# Nanobody substitutions against a Cytophagaceae DUF4160 protein

The nanobody covered a largely helical surface of a DUF4160 domain-containing protein from Cytophagaceae, where hydrophobic and charged side chains lay beside short stretches of strand and loop. All structures and outcomes described here are computed predictions, plausible but untested by experiment.

Target sequence: MPKLLIYRAVWIFTIFGTDIFENRKHVHIGRKGTEQLCKVWLEPDVEMAKSGELSLSEQREVLQITVLYREELIQQWEQFLSGQKVEIIKIN

Starting nanobody: EVQLVESGGRLVRTGGSLRLSCAASGLIFRRYPDSWFRQAPGKEREVVADILNPSGVTWHADFVKGRFTISRDNAKNTVYLQMNSLKPEDTAVYYCARLVKIGSITIYHWGQGTQVTVSS

The predicted pose of the binder on its target:
Amino acid sequence: MPKLLIYRAVWIFTIFGTDIFENRKHVHIGRKGTEQLCKVWLEPDVEMAKSGELSLSEQREVLQITVLYREELIQQWEQFLSGQKVEIIKIN
Amino acid sequence: EVQLVESGGRLVRTGGSLRLSCAASGLIFRRYPDSWFRQAPGKEREVVADILNPSGVTWHADFVKGRFTISRDNAKNTVYLQMNSLKPEDTAVYYCARLVKIGSITIYHWGQGTQVTVSS
Repeated sequence: MPKLLIYRAVWIFTIFGTDIFENRKHVHIGRKGTEQLCKVWLEPDVEMAKSGELSLSEQREVLQITVLYREELIQQWEQFLSGQKVEIIKIN
Repeated sequence: EVQLVESGGRLVRTGGSLRLSCAASGLIFRRYPDSWFRQAPGKEREVVADILNPSGVTWHADFVKGRFTISRDNAKNTVYLQMNSLKPEDTAVYYCARLVKIGSITIYHWGQGTQVTVSS
């Protein structure tokens, strides 16, 4: 499962290998050392698909970063689909 | 370059209502989160509400839920904060903010602030 983006060394955005069969692009977001905690749609607009166990404050934080990096995350999704190497975006 | 200009802050009585506006200039088609923050005297700046663009999905802090509502008019490139049932504790400078990225750095772009004072 490729990591796409790491925010403040806390939040890790990933794609599951089986996700390539879904029509709607999305990311899973979790904490370092923790299973994926939520699912966020990238298209048509950024939207929480499953909040999981995230608090409302945590949902706010991950959604803001997802909106800001939406285009890069979509590009990484397309690279993954095509079998290309996906470089990790690290942000402070 | 974006500039954010708040307006609408004034003196109101407890229980009153007020609508703040934040006019943004610059590129209006970018996907940025917009927020309202507030800072009371002697306290740290705290987030009040967010709106995601263009979806319109919102988030509100617990201390304002049911009383304040963030909204956006994309045609006017303007973000609003409707404030109802105001309390003296809501007295603060209110700031509009937009989260932007510069390379691998995320940073808020801030407005100048508008003073809201709620009297007993």

Numbering is sequential along each chain and follows no antibody scheme. Each trial modified the best design so far, called the incumbent.

## R31Y + N53F + S104L + I105W

In CDR1, Arg31 sat near the target's like-charged Arg70, while Asn53 in CDR2 grazed target Val67. In CDR3, Ser104 shared a backbone hydrogen bond with target Asn92, and Ile105 brushed target Tyr69 and Asn92. The predicted hold became tighter, and this variant became the incumbent.

Tyr31 packed against target Val67, Arg70 and Glu71 and hydrogen-bonded to Arg70. Binder Trp105 rested on target Asn92, and binder Arg30 gained a salt bridge to target Glu71. Relief of charge repulsion plausibly helped, although no substitution was tested alone.

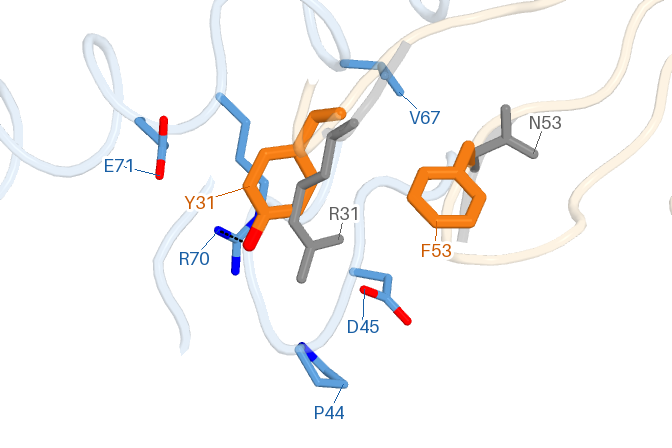
R31Y and N53F near target Val67, Arg70 and Glu71, with old side chains gray, new ones orange and target residues blue. The close-ups each come from a single predicted structure, whose polar contacts are dashed; the text follows the consensus of the predictions, so the two can differ.

## S35K + D50G + V57L + L99F

Binder Ser35 hydrogen-bonded to target Gln64, Asp50 formed a salt bridge with target Arg60, Val57 skimmed target Val46, and Leu99 lay against target Gln64 and Leu68. The substitutions were predicted to destabilize the complex severely. No reliable pose emerged; losing the salt bridge and crowding the helix were possible causes.

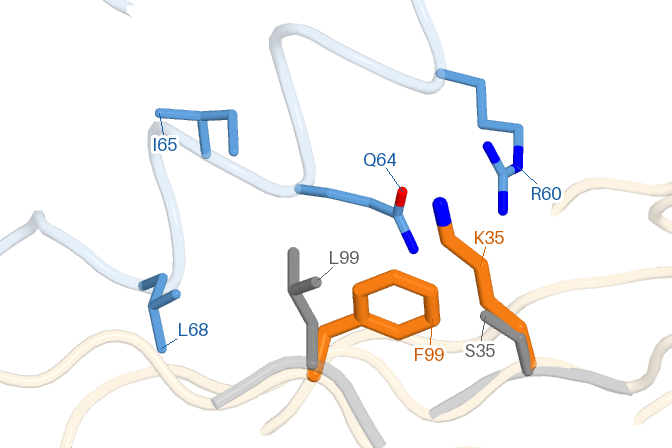
L99F and S35K, overlaid on the earlier pose, near target Gln64 and Leu68.

## W59E + L99V

Trp59 in CDR2 leaned on target Arg60, and Leu99 in CDR3 on target Gln64 and Leu68. Replacing them made for a far worse predicted binder. Its placement was uncertain, but both smaller side chains probably gave up packing against the helix.

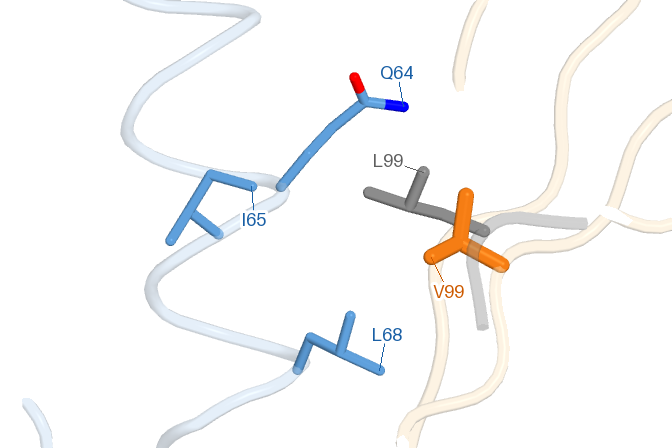
L99V, overlaid on the earlier pose, near target Gln64, Ile65 and Leu68.

## D50R + L52Y

In CDR2, Asp50 paired with target Arg60 and Leu52 contacted target Val67. When the substitutions were modeled, the complex was greatly destabilized and had no dependable pose. Binder Arg50 would be expected to repel target Arg60, and the bulkier tyrosine may also have interfered.

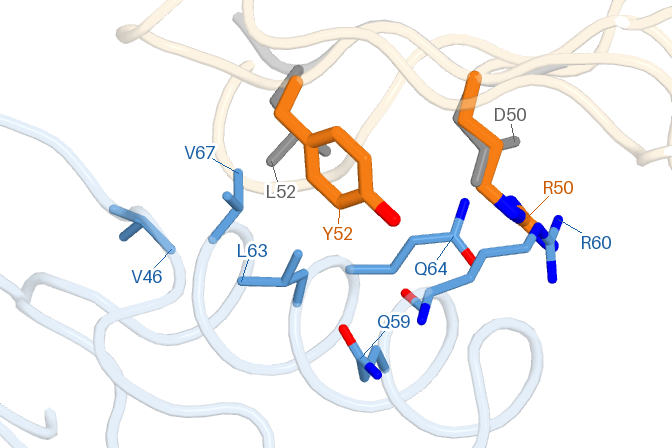
D50R and L52Y, overlaid on the earlier pose, near target Arg60 and Val67.

## P54R + S55Y

Both CDR2 residues met target Asp45, Pro54 lightly and Ser55 more closely. The predicted hold became looser. Tyr55 kept the contact, but Arg54 found no steady partner. The cost may have arisen in CDR1, where Arg30 lost its salt bridge and Tyr31 its hydrogen bond.

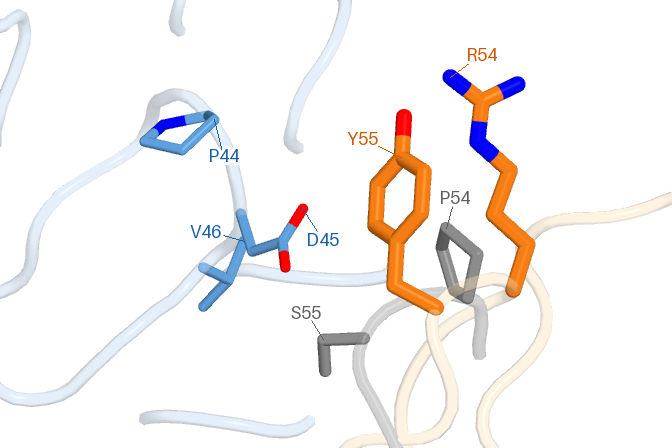
S55Y and P54R beside target Pro44, Asp45 and Val46.

## L104R + T106P

Binder Leu104 made a backbone hydrogen bond with target Asn92, while Thr106 lay against target Tyr7 and hydrogen-bonded to target Arg8 and Tyr69. The pair stabilized the modeled complex and was carried forward.

The Arg104 backbone bonded to target Tyr69, and Pro106 packed against target Ile91, although binder Tyr108 lost its hydrogen bonds to target Arg60 and Gln64. Proline restricts the backbone and may have settled CDR3 into a suitable shape, but its effect was not isolated.

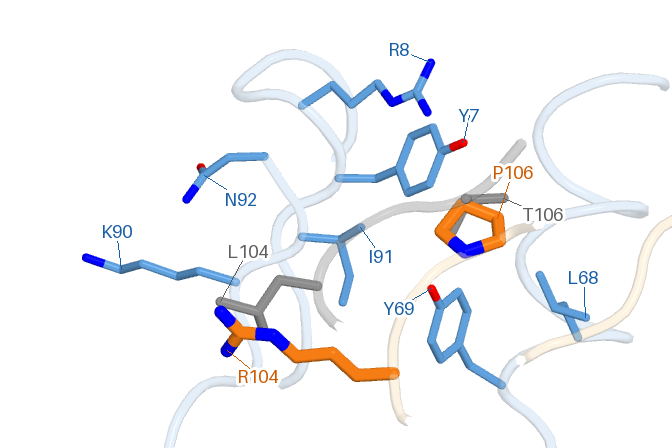
T106P and L104R near target Tyr7, Tyr69, Ile91 and Asn92.

## R104Y + Y108E

Binder Arg104 bonded through its backbone to target Tyr69, and Tyr108 only grazed target Arg60 and Gln64. The pair made for a much worse predicted binder. Without a trustworthy pose, contacts could not explain the loss.

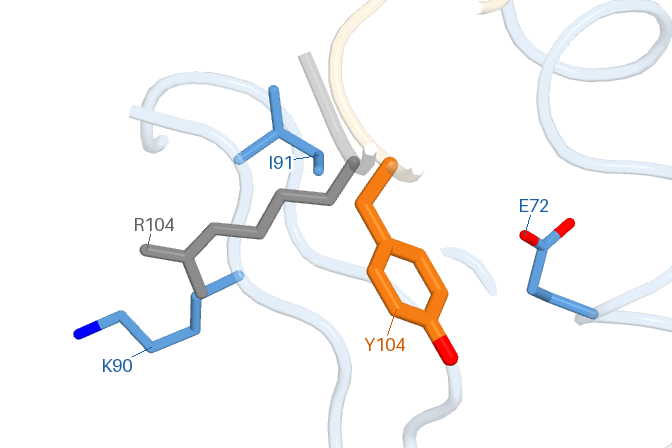
R104Y near target Glu72, Lys90 and Ile91.

## P33V + Y108L

Pro33 in CDR1 nestled against target Gln64 and Val67, while binder Tyr108 remained peripheral. When the pair was modeled, the complex was strongly destabilized. Val33 retained only the Gln64 packing, and Leu108 had no lasting contact. The proline ring may have supplied both fit and loop shape.

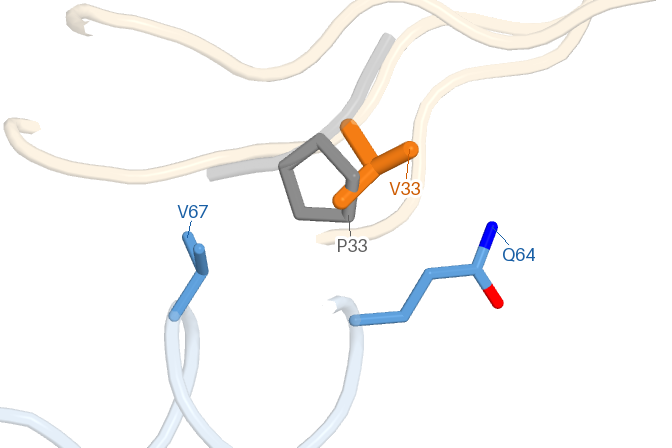
P33V beside target Gln64 and Val67.

## L52Y + W105S + P106L + Y108I

Binder Pro106 rested on target Ile91, whereas Leu52, Trp105 and Tyr108 touched the target only lightly. The predicted hold became far looser. No convincing pose remained, so the cause was unclear, though removing the proline could have relaxed CDR3.

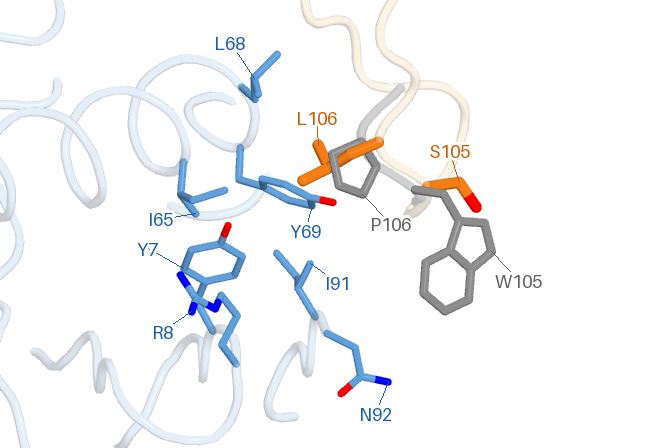
P106L and W105S near target Tyr7, Tyr69 and Ile91.

## R104L + W105L

Binder Arg104 offered its backbone hydrogen bond to target Tyr69, and Trp105 skimmed target Tyr69, Ile91 and Asn92. The leucines were predicted to stabilize the complex, and both entered the incumbent.

Leu104 kept the bond and packed among target Tyr69, Glu72, Ile89 and Ile91, while Leu105 made little contact. Leucine probably suited this largely hydrophobic patch. It had lacked that packing alongside binder Thr106, suggesting that its fit depended on the surrounding loop.

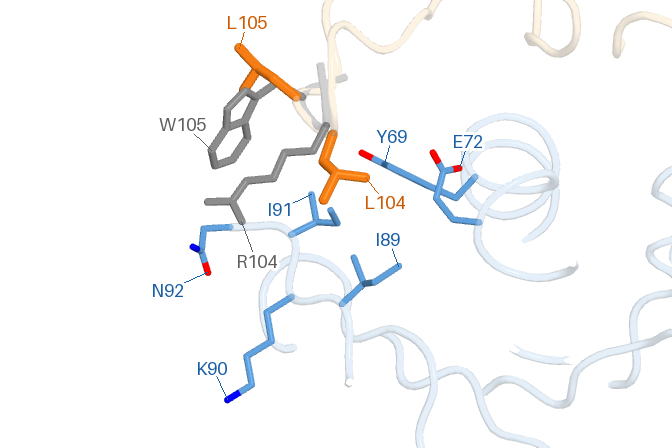
R104L and W105L near target Tyr69, Glu72, Ile89 and Ile91.

## Y31K + L52V

Binder Tyr31 covered target Val67, Arg70 and Glu71, and Leu52 brushed target Val46, Leu63 and Val67. The substitutions made for a far worse binder in the model. Both new residues merely grazed Val67, and binder Arg30 lost its salt bridge. Lysine likely sacrificed the ring's packing while returning positive charge near target Arg70.

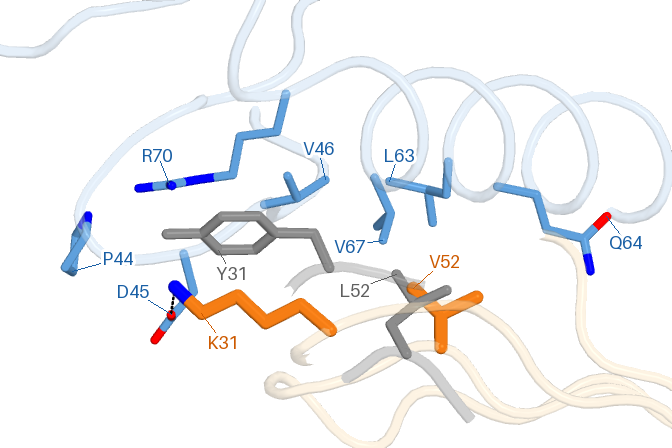
Y31K and L52V near target Leu63, Val67 and Arg70.

## Y31N + Y32K

Binder Tyr31 packed along the helix and hydrogen-bonded to target Arg70, while Tyr32 scarcely reached target Val67. When these substitutions were modeled, the complex was greatly destabilized. Lys32 gained packing against target Leu68, but Asn31 made only glancing contact and the binder's Arg30 salt bridge disappeared. Asparagine was probably too short to replace the ring.

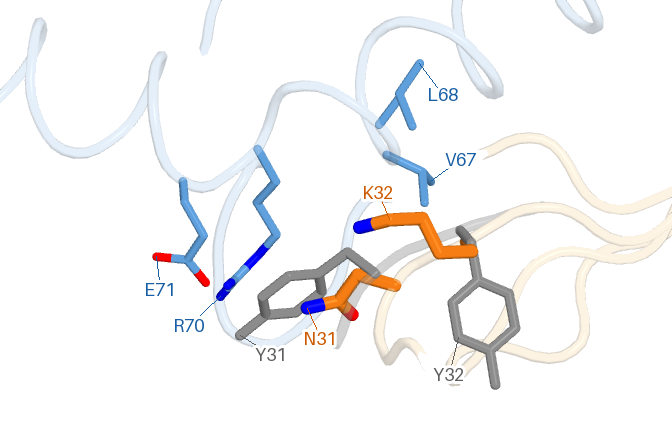
Y31N and Y32K beside target Val67, Leu68, Arg70 and Glu71.

## W59Y + L104N

Binder Trp59 lay on target Arg60 and hydrogen-bonded to the backbone of target Leu56, while Leu104 occupied the patch around target Ile89. The predicted hold became looser. Tyr59 packed against Leu56 and Arg60 without the hydrogen bond, and Asn104 kept only its backbone bond. Either loss could have contributed.

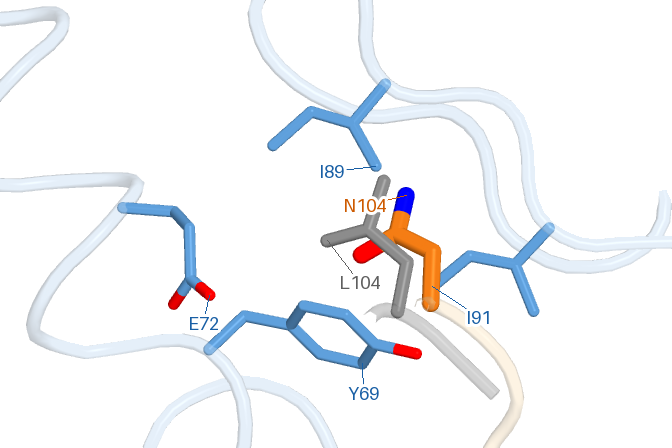
L104N near target Tyr69, Glu72, Ile89 and Ile91.

## W59F + Y108N

Binder Trp59 engaged target Leu56 and Arg60, and Tyr108 lightly met target Arg60 and Gln64. The pair destabilized the predicted complex. Phe59 packed against target Leu56, Arg60 and Leu63, while Asn108 had no steady partner. Like tyrosine, phenylalanine lost the bond to Leu56, suggesting a role for tryptophan's indole NH.

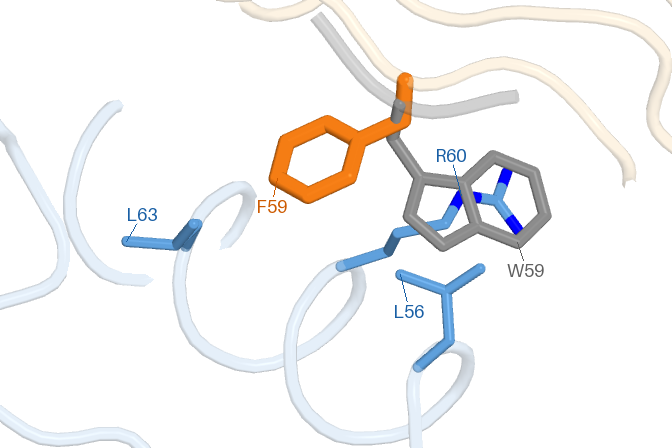
W59F beside target Leu56, Arg60 and Leu63.

## P33A + L104D

Binder Pro33 sat against target Gln64 and Val67, and Leu104 against target Tyr69, Glu72, Ile89 and Ile91. The pair made for a much worse predicted binder. Ala33 hardly reached Gln64, and Asp104 retained just the backbone bond. Lost packing was a likely cause, perhaps compounded by negative charge near Glu72.

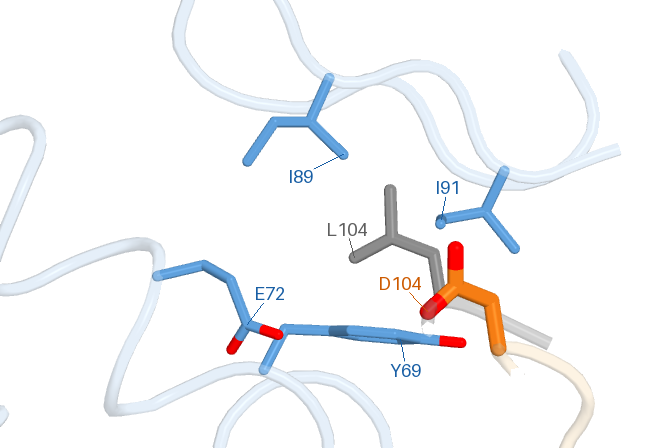
L104D near target Tyr69, Glu72, Ile89 and Ile91.

## Y31W + S55H

Binder Tyr31 contacted target Val67, Arg70 and Glu71, and Ser55 touched target Asp45. On modeling, the complex was strongly destabilized. His55 kept its contact, and Trp31 packed against target Asp45, Val67 and Arg70, but the Arg70 hydrogen bond and Glu71 packing were gone. Aromatic bulk alone seemed insufficient, though histidine may have shared the blame.

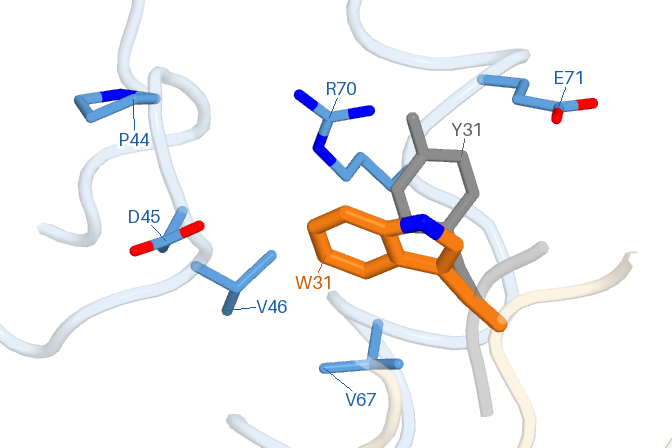
Y31W near target Asp45, Val67, Arg70 and Glu71.

## P33L + L99V + L104G + Y108F

Binder Pro33 met target Gln64 and Val67, Leu99 met target Leu68, Leu104 covered the patch around target Ile89, and Tyr108 made marginal contact. The predicted hold became far looser. No reliable pose was found, possibly because several packing sites were disturbed together.

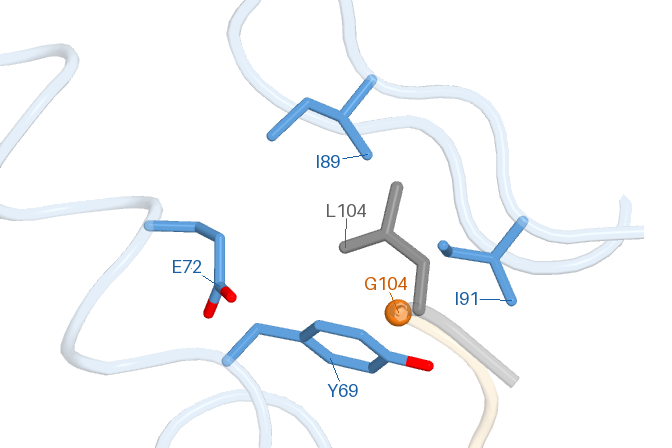
L104G, overlaid on the earlier pose, near target Tyr69, Ile89 and Ile91.

## R31Y + N53F + S104L + I105L + T106P

The best design overall carried these substitutions and was predicted to bind far better than the start, with a confidently modeled interface.

Final nanobody: EVQLVESGGRLVRTGGSLRLSCAASGLIFRYYPDSWFRQAPGKEREVVADILFPSGVTWHADFVKGRFTISRDNAKNTVYLQMNSLKPEDTAVYYCARLVKIGLLPIYHWGQGTQVTVSS

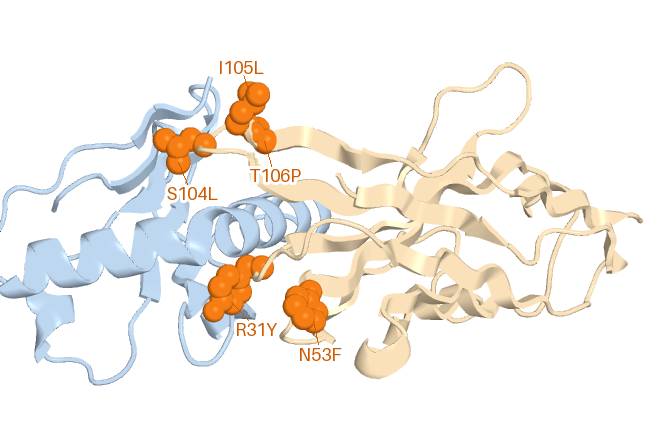
The final complex, with the target pale blue, the binder pale orange and side chains differing from the start as orange spheres.

In CDR1, the predictions favored Tyr31, whose ring packed and hydrogen-bonded at target Arg70, with Arg30 opposite target Glu71 and compact Pro33 and Ser35 at target Gln64. In CDR2, they favored acidic Asp50 at target Arg60 and Trp59 bonded to the backbone of target Leu56. In CDR3, they favored aliphatic Leu99 on target Leu68, and Leu104 with Pro106 around target Ile91. Binder Lys101, which was never varied, paired with target Glu72, while binder Phe53 and Leu105 had no demonstrated role.

The predictions disfavored variants that replaced binder Tyr31, Pro33 or Trp59, removed the Asp50 charge, or put small or acidic residues in place of Leu104. Because substitutions always came in groups, each preference remained an inference.